# A nanobody on the helical face of a TPR protein

The surface covered by this nanobody was mostly helical, a mix of polar side chains with aromatic and aliphatic ones, bordered by short loops. It belongs to a MalT-like TPR region domain-containing protein from Hungatella hathewayi, and the sequence used may be just one domain of that protein.

Target sequence: MSLSNRLIQQYQNSMTTNHSVFREVLKMTEECLTLAEHEFEKKGAVYMSLGNLYVTVEDWKKALEYFKLAKKQFTISNSRYLESAEMAIGIYENY

Starting nanobody: DVQLQASGGGSVQAGGSLRLSCVASQNISNFLFMGWYRQVPGSQRERVALIGRGRIQYAGSVEGRFTISRDNAKNSIYLQMNNLKPEDSAVYYCRADRLAAYWGQGTQVTVSS

A model of the two together, with the target as the first chain:
């Protein structure tokens, strides 16, 4: 999902902890999720972007939730991105 | 479009130390995580250490001996390897993920008895 990834990258590059910028990026990323409803690999990529976005604000629980959702979509689509979702889960799992 | 350059490998005796470096061509804050893998001929690459935002994970075989770190200003991650053992001998690869994995060139680590 190139649009969602570009938005996350723009937020990270802005060097900001600005709460309004985070919320704007979140809203746009969630809208991408609606557009990707029926395409499993694209939906998985949007979930990865949501997970990464919540990592930037240190909401580990939400980040992990979205990485797990991404894994589910990549499993269904037999995506080459499955390993990345599995790695993200392993890194951010809190046990 | 992402280039990773690994360096710092070499030969040491058991018990010695080495420090690996990996420099990215892009701002490393853009990656979901980075890390180190290693591979001996005839085997699959195995995970050694991963670093995300505020989170670090090690393979059990290296925990307590290896330390991964990052320096955002230098777009680099490092692997400090202490108390090296012959079984640590491998080609070490740097990895970065945003959605797909990017891999660096390997750097050889050889630990002799």

Every structure here, and every gain, loss or tie in affinity, was estimated by computation rather than measured. Each mutant was made from the working design, the best one so far, and compared with it. Numbering runs sequentially along each chain and follows no antibody scheme. All swaps were in the nanobody.

## CDR1 and CDR3 along the helices

The first mutant carried R to K at position 98, in CDR3, and predicted affinity was maintained. R98 had only grazed target Q9, and the lysine found no lasting partner, so there was probably little to lose in this pose. The working design was unchanged.

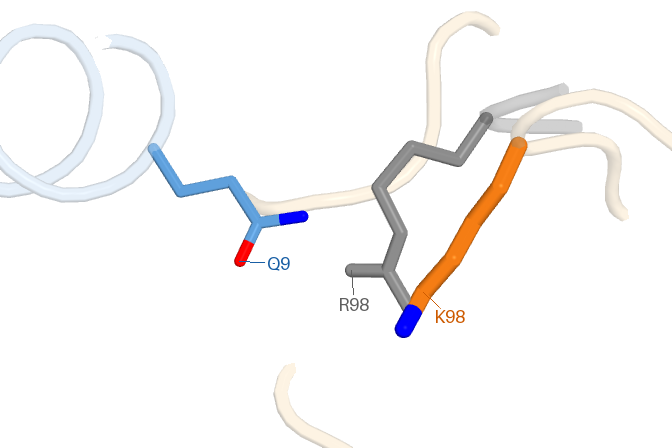
R to K at position 98 beside target Q9, with the old side chain gray, the new one orange and target residues blue. Here and below, any dashes link polar atoms that lie close in one sampled model; some don't hold up in repeat predictions, and the text doesn't count them.

Pairing N to F at position 30 with A to Y at position 100 gave higher predicted affinity than the working design. In CDR1, N30 had rested on target Q9, and the phenylalanine reached N13 too. In CDR3, Y100 lay against target Y81, as the alanine had. Rings offer more packing surface, even against polar side chains, though neither swap could be credited alone. Both were carried forward.

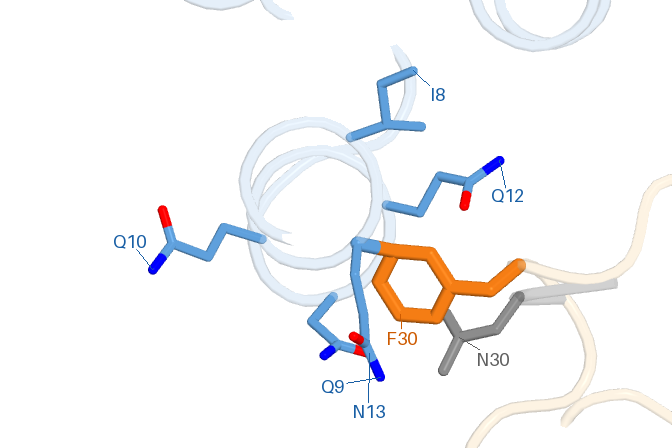
N to F at position 30, with target Q9, Q12 and N13.

For F to Y at position 30, computed binding held steady. The tyrosine stayed on target Q9 but left N13, and its hydroxyl gained no hydrogen bond. F30 was retained.

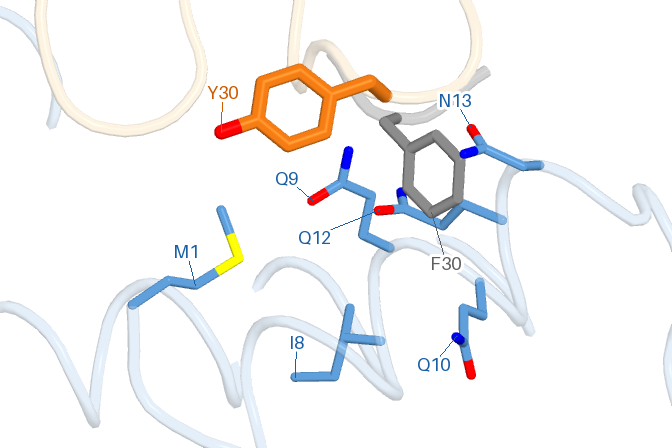
F to Y at position 30, with target Q9, Q12 and N13.

With L to F at position 99, predicted affinity improved. The leucine had packed against target M1, A45, M48 and Y81, with a backbone hydrogen bond to S84. The phenylalanine settled instead on target N5, I8 and N52. Meanwhile nanobody R53 gained a salt bridge to target E58 and a hydrogen bond to the backbone of V55. The larger ring may have helped both by covering more surface and by reseating the other loops. This mutant became the working design.

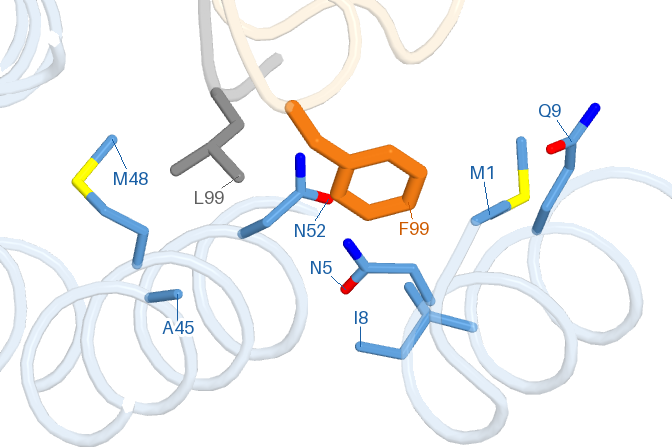
L to F at position 99, among target N5, I8, A45, M48 and N52.

## CDR2 and its neighboring loops

Combining G to S at position 52 with R to Q at position 98 left modelled affinity lower. In CDR2, the serine packed on target I91 and hydrogen-bonded to Y92, both of which the glycine had only brushed. By now, however, R98 lay against target Q9, with a hydrogen bond to Q12 and a backbone one to N52, and the shorter glutamine kept none of these. Those losses, along with the R53 salt bridge, may have outweighed the serine's gains. Neither swap was kept.

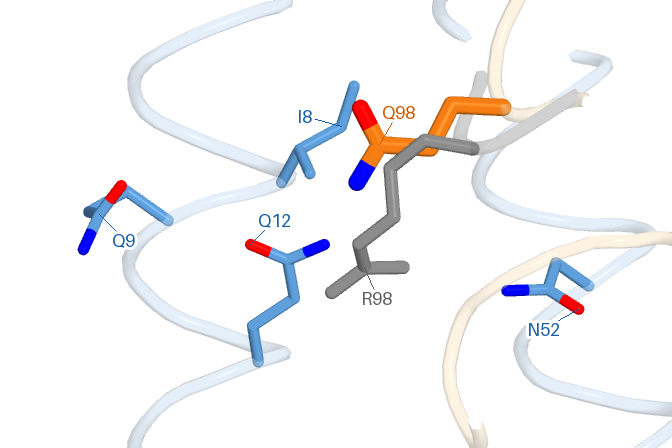
R to Q at position 98, with target I8, Q9, Q12 and N52.

For F to L at position 33, R to Y at position 53 and R to K at position 98 together, predicted binding was weaker. The nanobody took a different pose. Position 33, in CDR1, left the hydrophobic target pair M87 and I91 for N52 and T56. Y53 lay around target Y11, V25 and L53, without the arginine's links to E58, Y92 and Y95, and K98 packed only on I8. The new contacts apparently failed to replace the old, and the mutant was dropped.

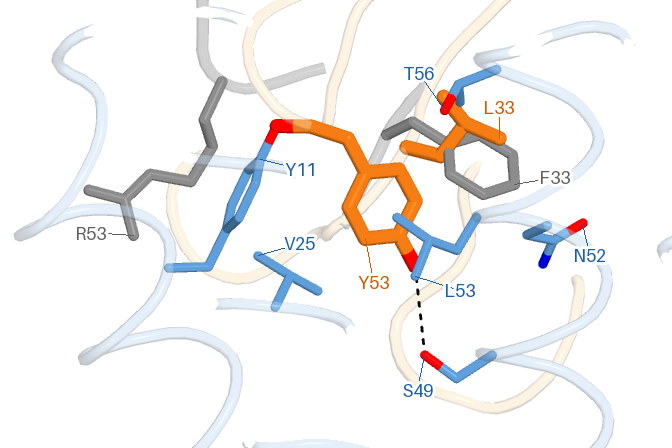
R to Y at position 53 and F to L at position 33, with the old binder laid onto the new pose near target Y11, V25, N52 and T56.

The next mutant had F to Y at position 33 and R to K at position 53, and predicted affinity worsened greatly. No reliable pose emerged, so contacts could not explain it. Both swaps look conservative, but one brought a hydroxyl to a ring that had rested on target M87 and I91, and the other removed the guanidinium group that had paired with E58. Both were discarded.

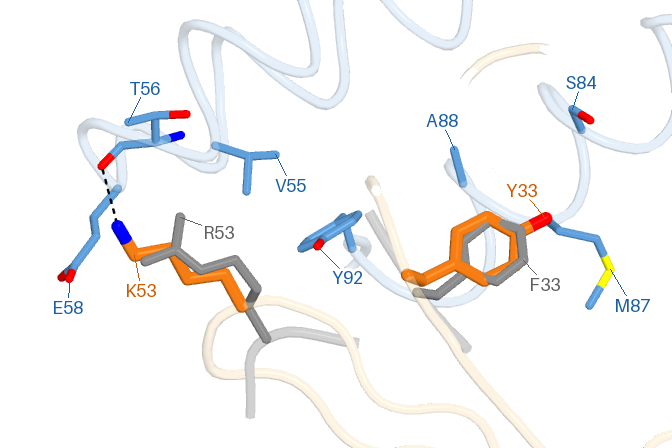
R to K at position 53 and F to Y at position 33, with target V55, E58, M87 and Y92.

A mutant with L to V at position 32, D to E at position 97 and R to Y at position 98 had far lower computed affinity. Its placement was also uncertain. L32 had nestled against target N52, V55 and F67, D97 had hydrogen-bonded to S84, and R98 to Q12. A shorter hydrophobe, a longer acid or a bulky ring could each have upset the fit, and none was kept.

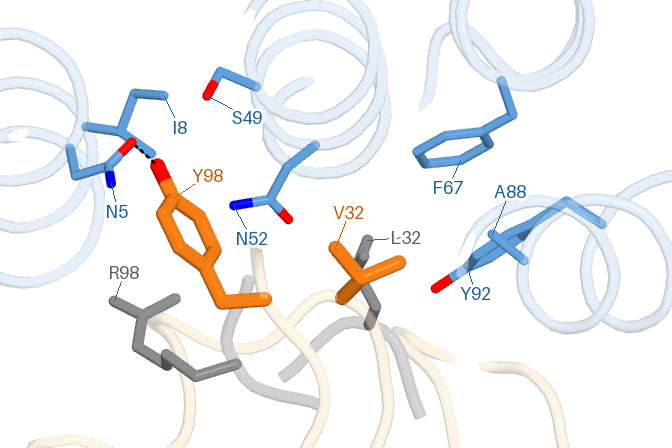
L to V at position 32 and R to Y at position 98, with target I8, N52, F67 and Y92.

For L to I at position 50 with G to R at position 54, both in CDR2, predicted binding was much stronger. The isoleucine covered target M87 and I91, just as the leucine had. G54 had hardly reached target Y95, whereas R54 packed on W60 and Y95 and made a backbone hydrogen bond to Y95. Arginine's long chain and flat, charged tip suit aromatic rings, making it the likelier contributor, though it was never tested alone. Both swaps entered the working design.

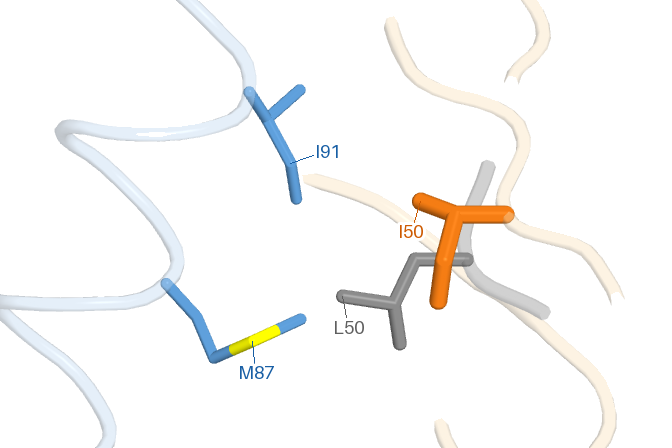
L to I at position 50, against target M87 and I91.

## Position 53 and the target's V55 to W60 stretch

With R to F at position 53 as the only swap, predicted affinity worsened sharply. The ring still packed on target V55 and W60 and kept the backbone bond to Y92, but the hydrogen bonds involving V55 and Y95 vanished. It also lay against the acidic E58, probably a poor neighbor for an uncharged hydrophobe. Nanobody F30 shifted off target Q12, M15 and T56 as well. R53 stayed.

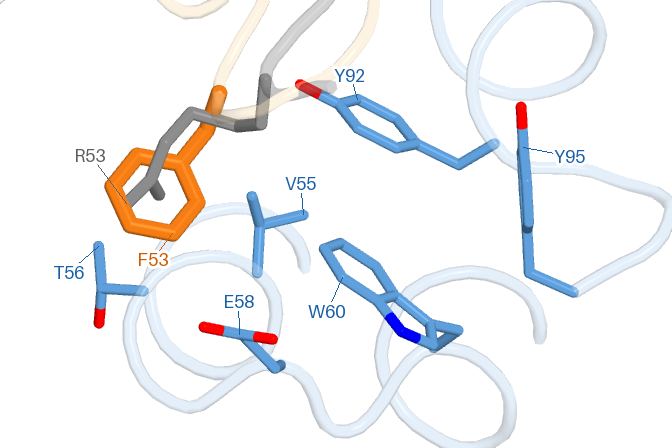
R to F at position 53, with target V55, E58, W60 and Y95.

Joining R to F at position 53 with Q to L at position 57 also gave far lower modelled affinity than the working design. In CDR2, the leucine packed on target I91, which the glutamine had only skimmed. F53 again sat against target E58 and lacked the same hydrogen bonds, so any benefit from the leucine was presumably swamped. The pair was set aside.

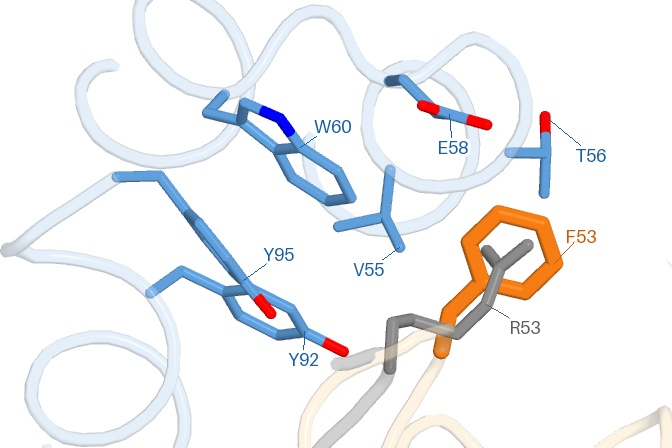
R to F at position 53, among target V55, E58, W60 and Y92.

For S to I at position 29 with R to F at position 53, predicted binding was much weaker. In CDR1, S29 had no stable contact, and the isoleucine merely brushed target Q9, Q12 and N13. The pose shifted, leaving F53 on target V55 and T56, again without the arginine's full hydrogen bonding. The shared swap at 53 was the likely cause, and the working design stood.

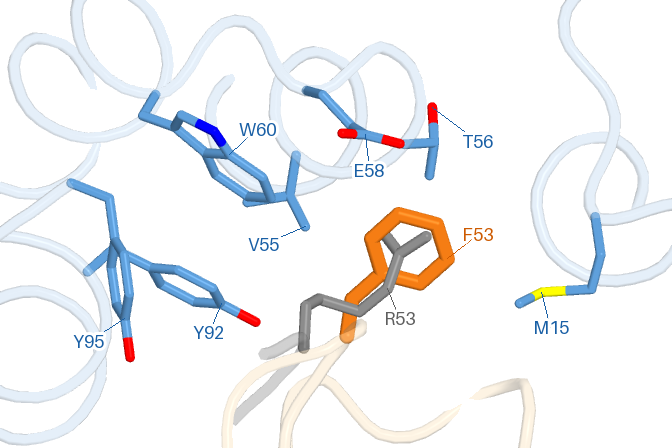
R to F at position 53, with target V55, T56, E58 and Y92.

## Across the three loops

With G to N at position 52, R to H at position 55 and R to I at position 98, predicted affinity fell steeply. No convincing complex was found, leaving the cause open. G52 had sat near target I91 and Y92, R55 had packed on Y95, and isoleucine could not have reproduced the side-chain hydrogen bond from R98 to target Q12. None was adopted.

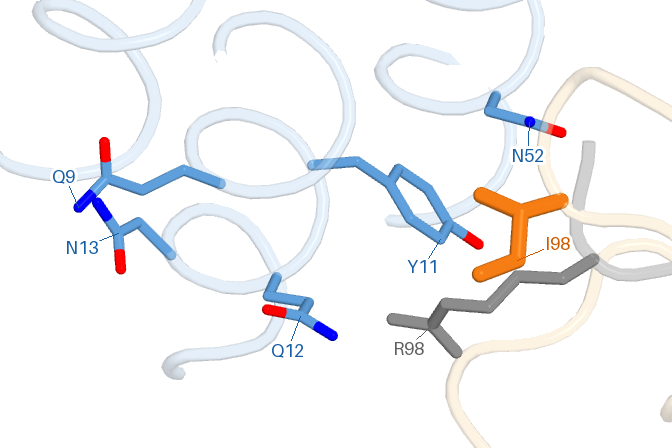
R to I at position 98, with target Q9, Q12, N13 and N52.

The mutant combining F to N at position 30, F to L at position 99 and Y to G at position 100 had lower computed affinity. N30 scarcely met the target, where the ring had covered Q12, M15 and T56. L99 moved from target N5, I8 and N52 to A45, M48, F74 and Y81. G100 traded packing on target Y81 for a backbone bond to S84. Removing these rings together probably cost packing surface, and the mutant was dropped.

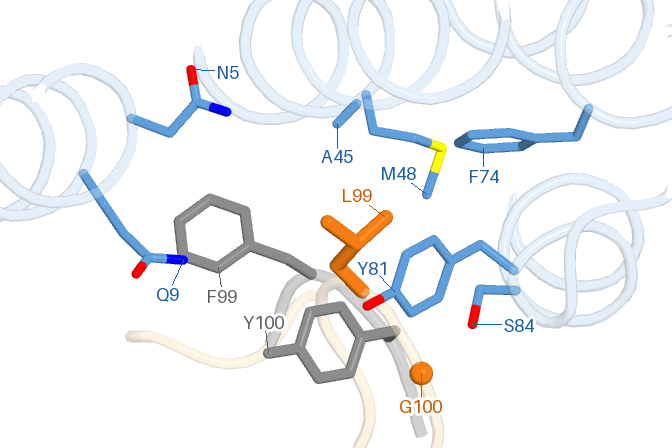
F to L at position 99 and Y to G at position 100, with target A45, M48, F74, Y81 and S84.

For F to Y at position 30 with F to M at position 99, predicted binding was far weaker. Y30 packed only on target Q9, while M99 left N5, I8 and N52 for A45 and Y81. Nanobody R53 also lost hydrogen bonds. Since tyrosine at 30 had been neutral earlier, the flexible methionine was the stronger suspect, although the background had changed since then. Both phenylalanines stayed.

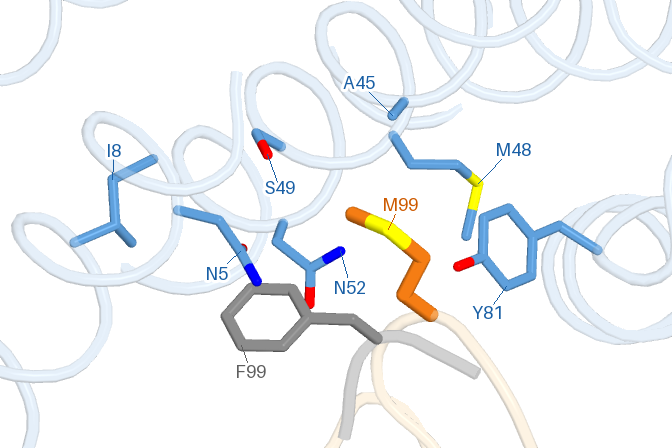
F to M at position 99, with target N5, I8, A45 and Y81.

With I to F at position 50 and R to H at position 98, predicted affinity worsened greatly. There was no dependable pose to interpret. A ring might have crowded target M87 and I91, where isoleucine had fitted, and histidine might have fallen short of Q12. Neither was kept.

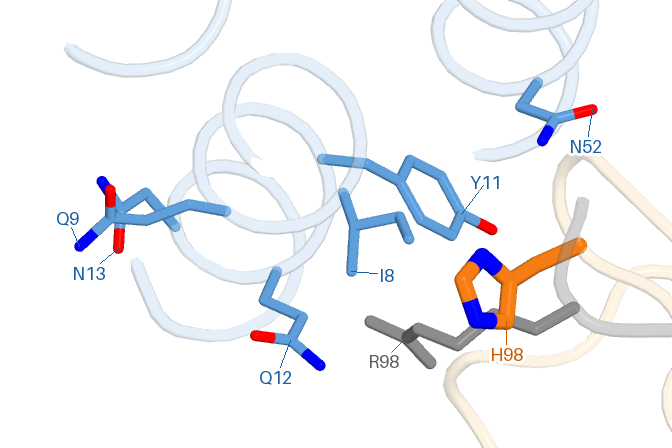
R to H at position 98, with target Q9, Q12 and N52.

A mutant with S to I at position 29, Q to L at position 57 and Y to P at position 100 had higher modelled affinity. I29 only grazed target M15, but L57 packed on G90 and I91, a nonpolar spot the glutamine had hardly used. P100 gave up most of the tyrosine's contact with target Y81, though proline may have stiffened CDR3. Nanobody F30, L32 and F33 picked up target N13, Y92 and A88, respectively. The gain could not be assigned to one swap, and all three were carried forward.

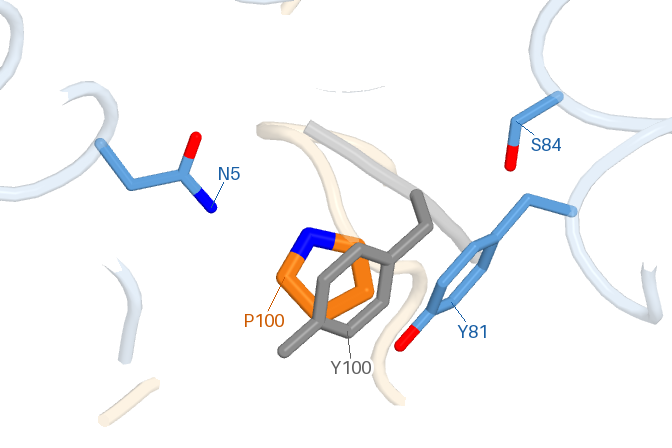
Y to P at position 100, with target N5, Y81 and S84.

For Y to W at position 102, in CDR3, predicted binding was about the same. The tyrosine had just skimmed target M1 and the tryptophan made no lasting contact, suggesting a position outside the useful interface. Y102 remained.

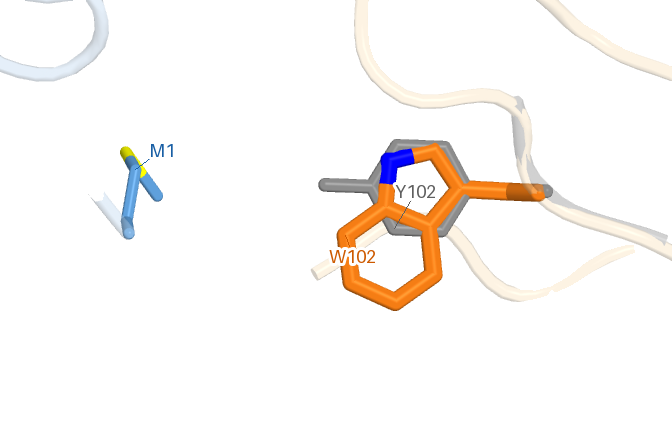
Y to W at position 102, near target M1.

With F to N at position 30, F to D at position 31 and R to V at position 98, predicted affinity dropped sharply. No trustworthy pose was obtained. F31 had hardly met target Y92, but F30 had covered Q12, N13 and M15, and R98 had hydrogen-bonded to Q12 and N13. Stripping both from this patch was a plausible cause, and the swaps were discarded.

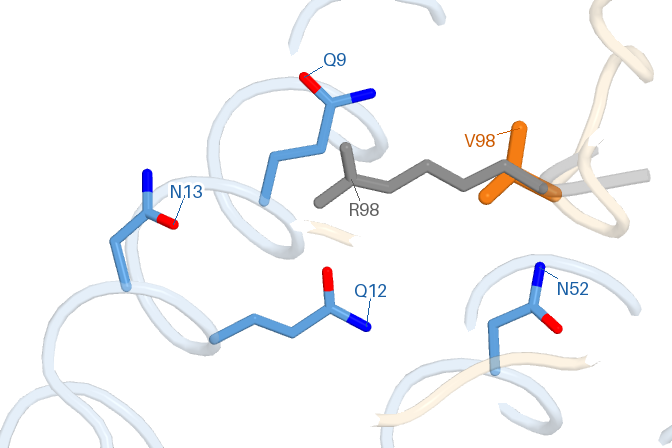
R to V at position 98, with target Q9, Q12, N13 and N52.

## What this target wants from a binder

The best design overall differed from the start by I29, F30, I50, R54, L57, F99 and P100. Its predicted affinity was far higher, and its interface was modelled with confidence.

Final nanobody: DVQLQASGGGSVQAGGSLRLSCVASQNIIFFLFMGWYRQVPGSQRERVAIIGRRRILYAGSVEGRFTISRDNAKNSIYLQMNNLKPEDSAVYYCRADRFPAYWGQGTQVTVSS

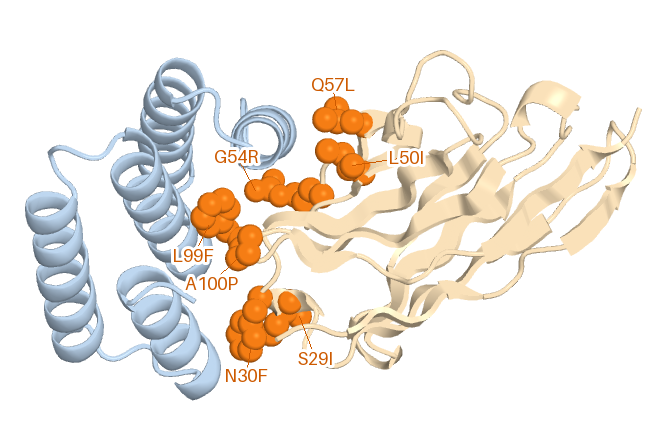
The whole final complex, with the target pale blue, the nanobody pale orange and the side chains that differ from the start as orange spheres.

The predictions favored hydrophobic side chains at the center: nanobody L32 on target V55, F67 and Y92, F33 on M87, A88 and I91, and the aliphatic I50 and L57 on I91. They also favored rings at 30, over target Q12, N13 and M15, and at 99. In the final model F99 lay on target A45, M48, F74 and Y81, so its size may have mattered more than its earlier location.

Around that center, the models favored arginines. Nanobody R53 paired with target E58, R54 lay on Y95, R55 reached I91 and the backbone of E93, and R98 hydrogen-bonded to Q12 and N13. Target E83 and S84 were held by positions never varied alone: framework Y37 and R47, and CDR3 R95 and D97.

The clearest thing the predictions disfavored was phenylalanine in place of R53. They also argued against smaller side chains at 99 and against replacing R98 once it had engaged the target, though that evidence came from combined swaps. Extra bulk at 102, which hardly reached the target, brought no predicted benefit.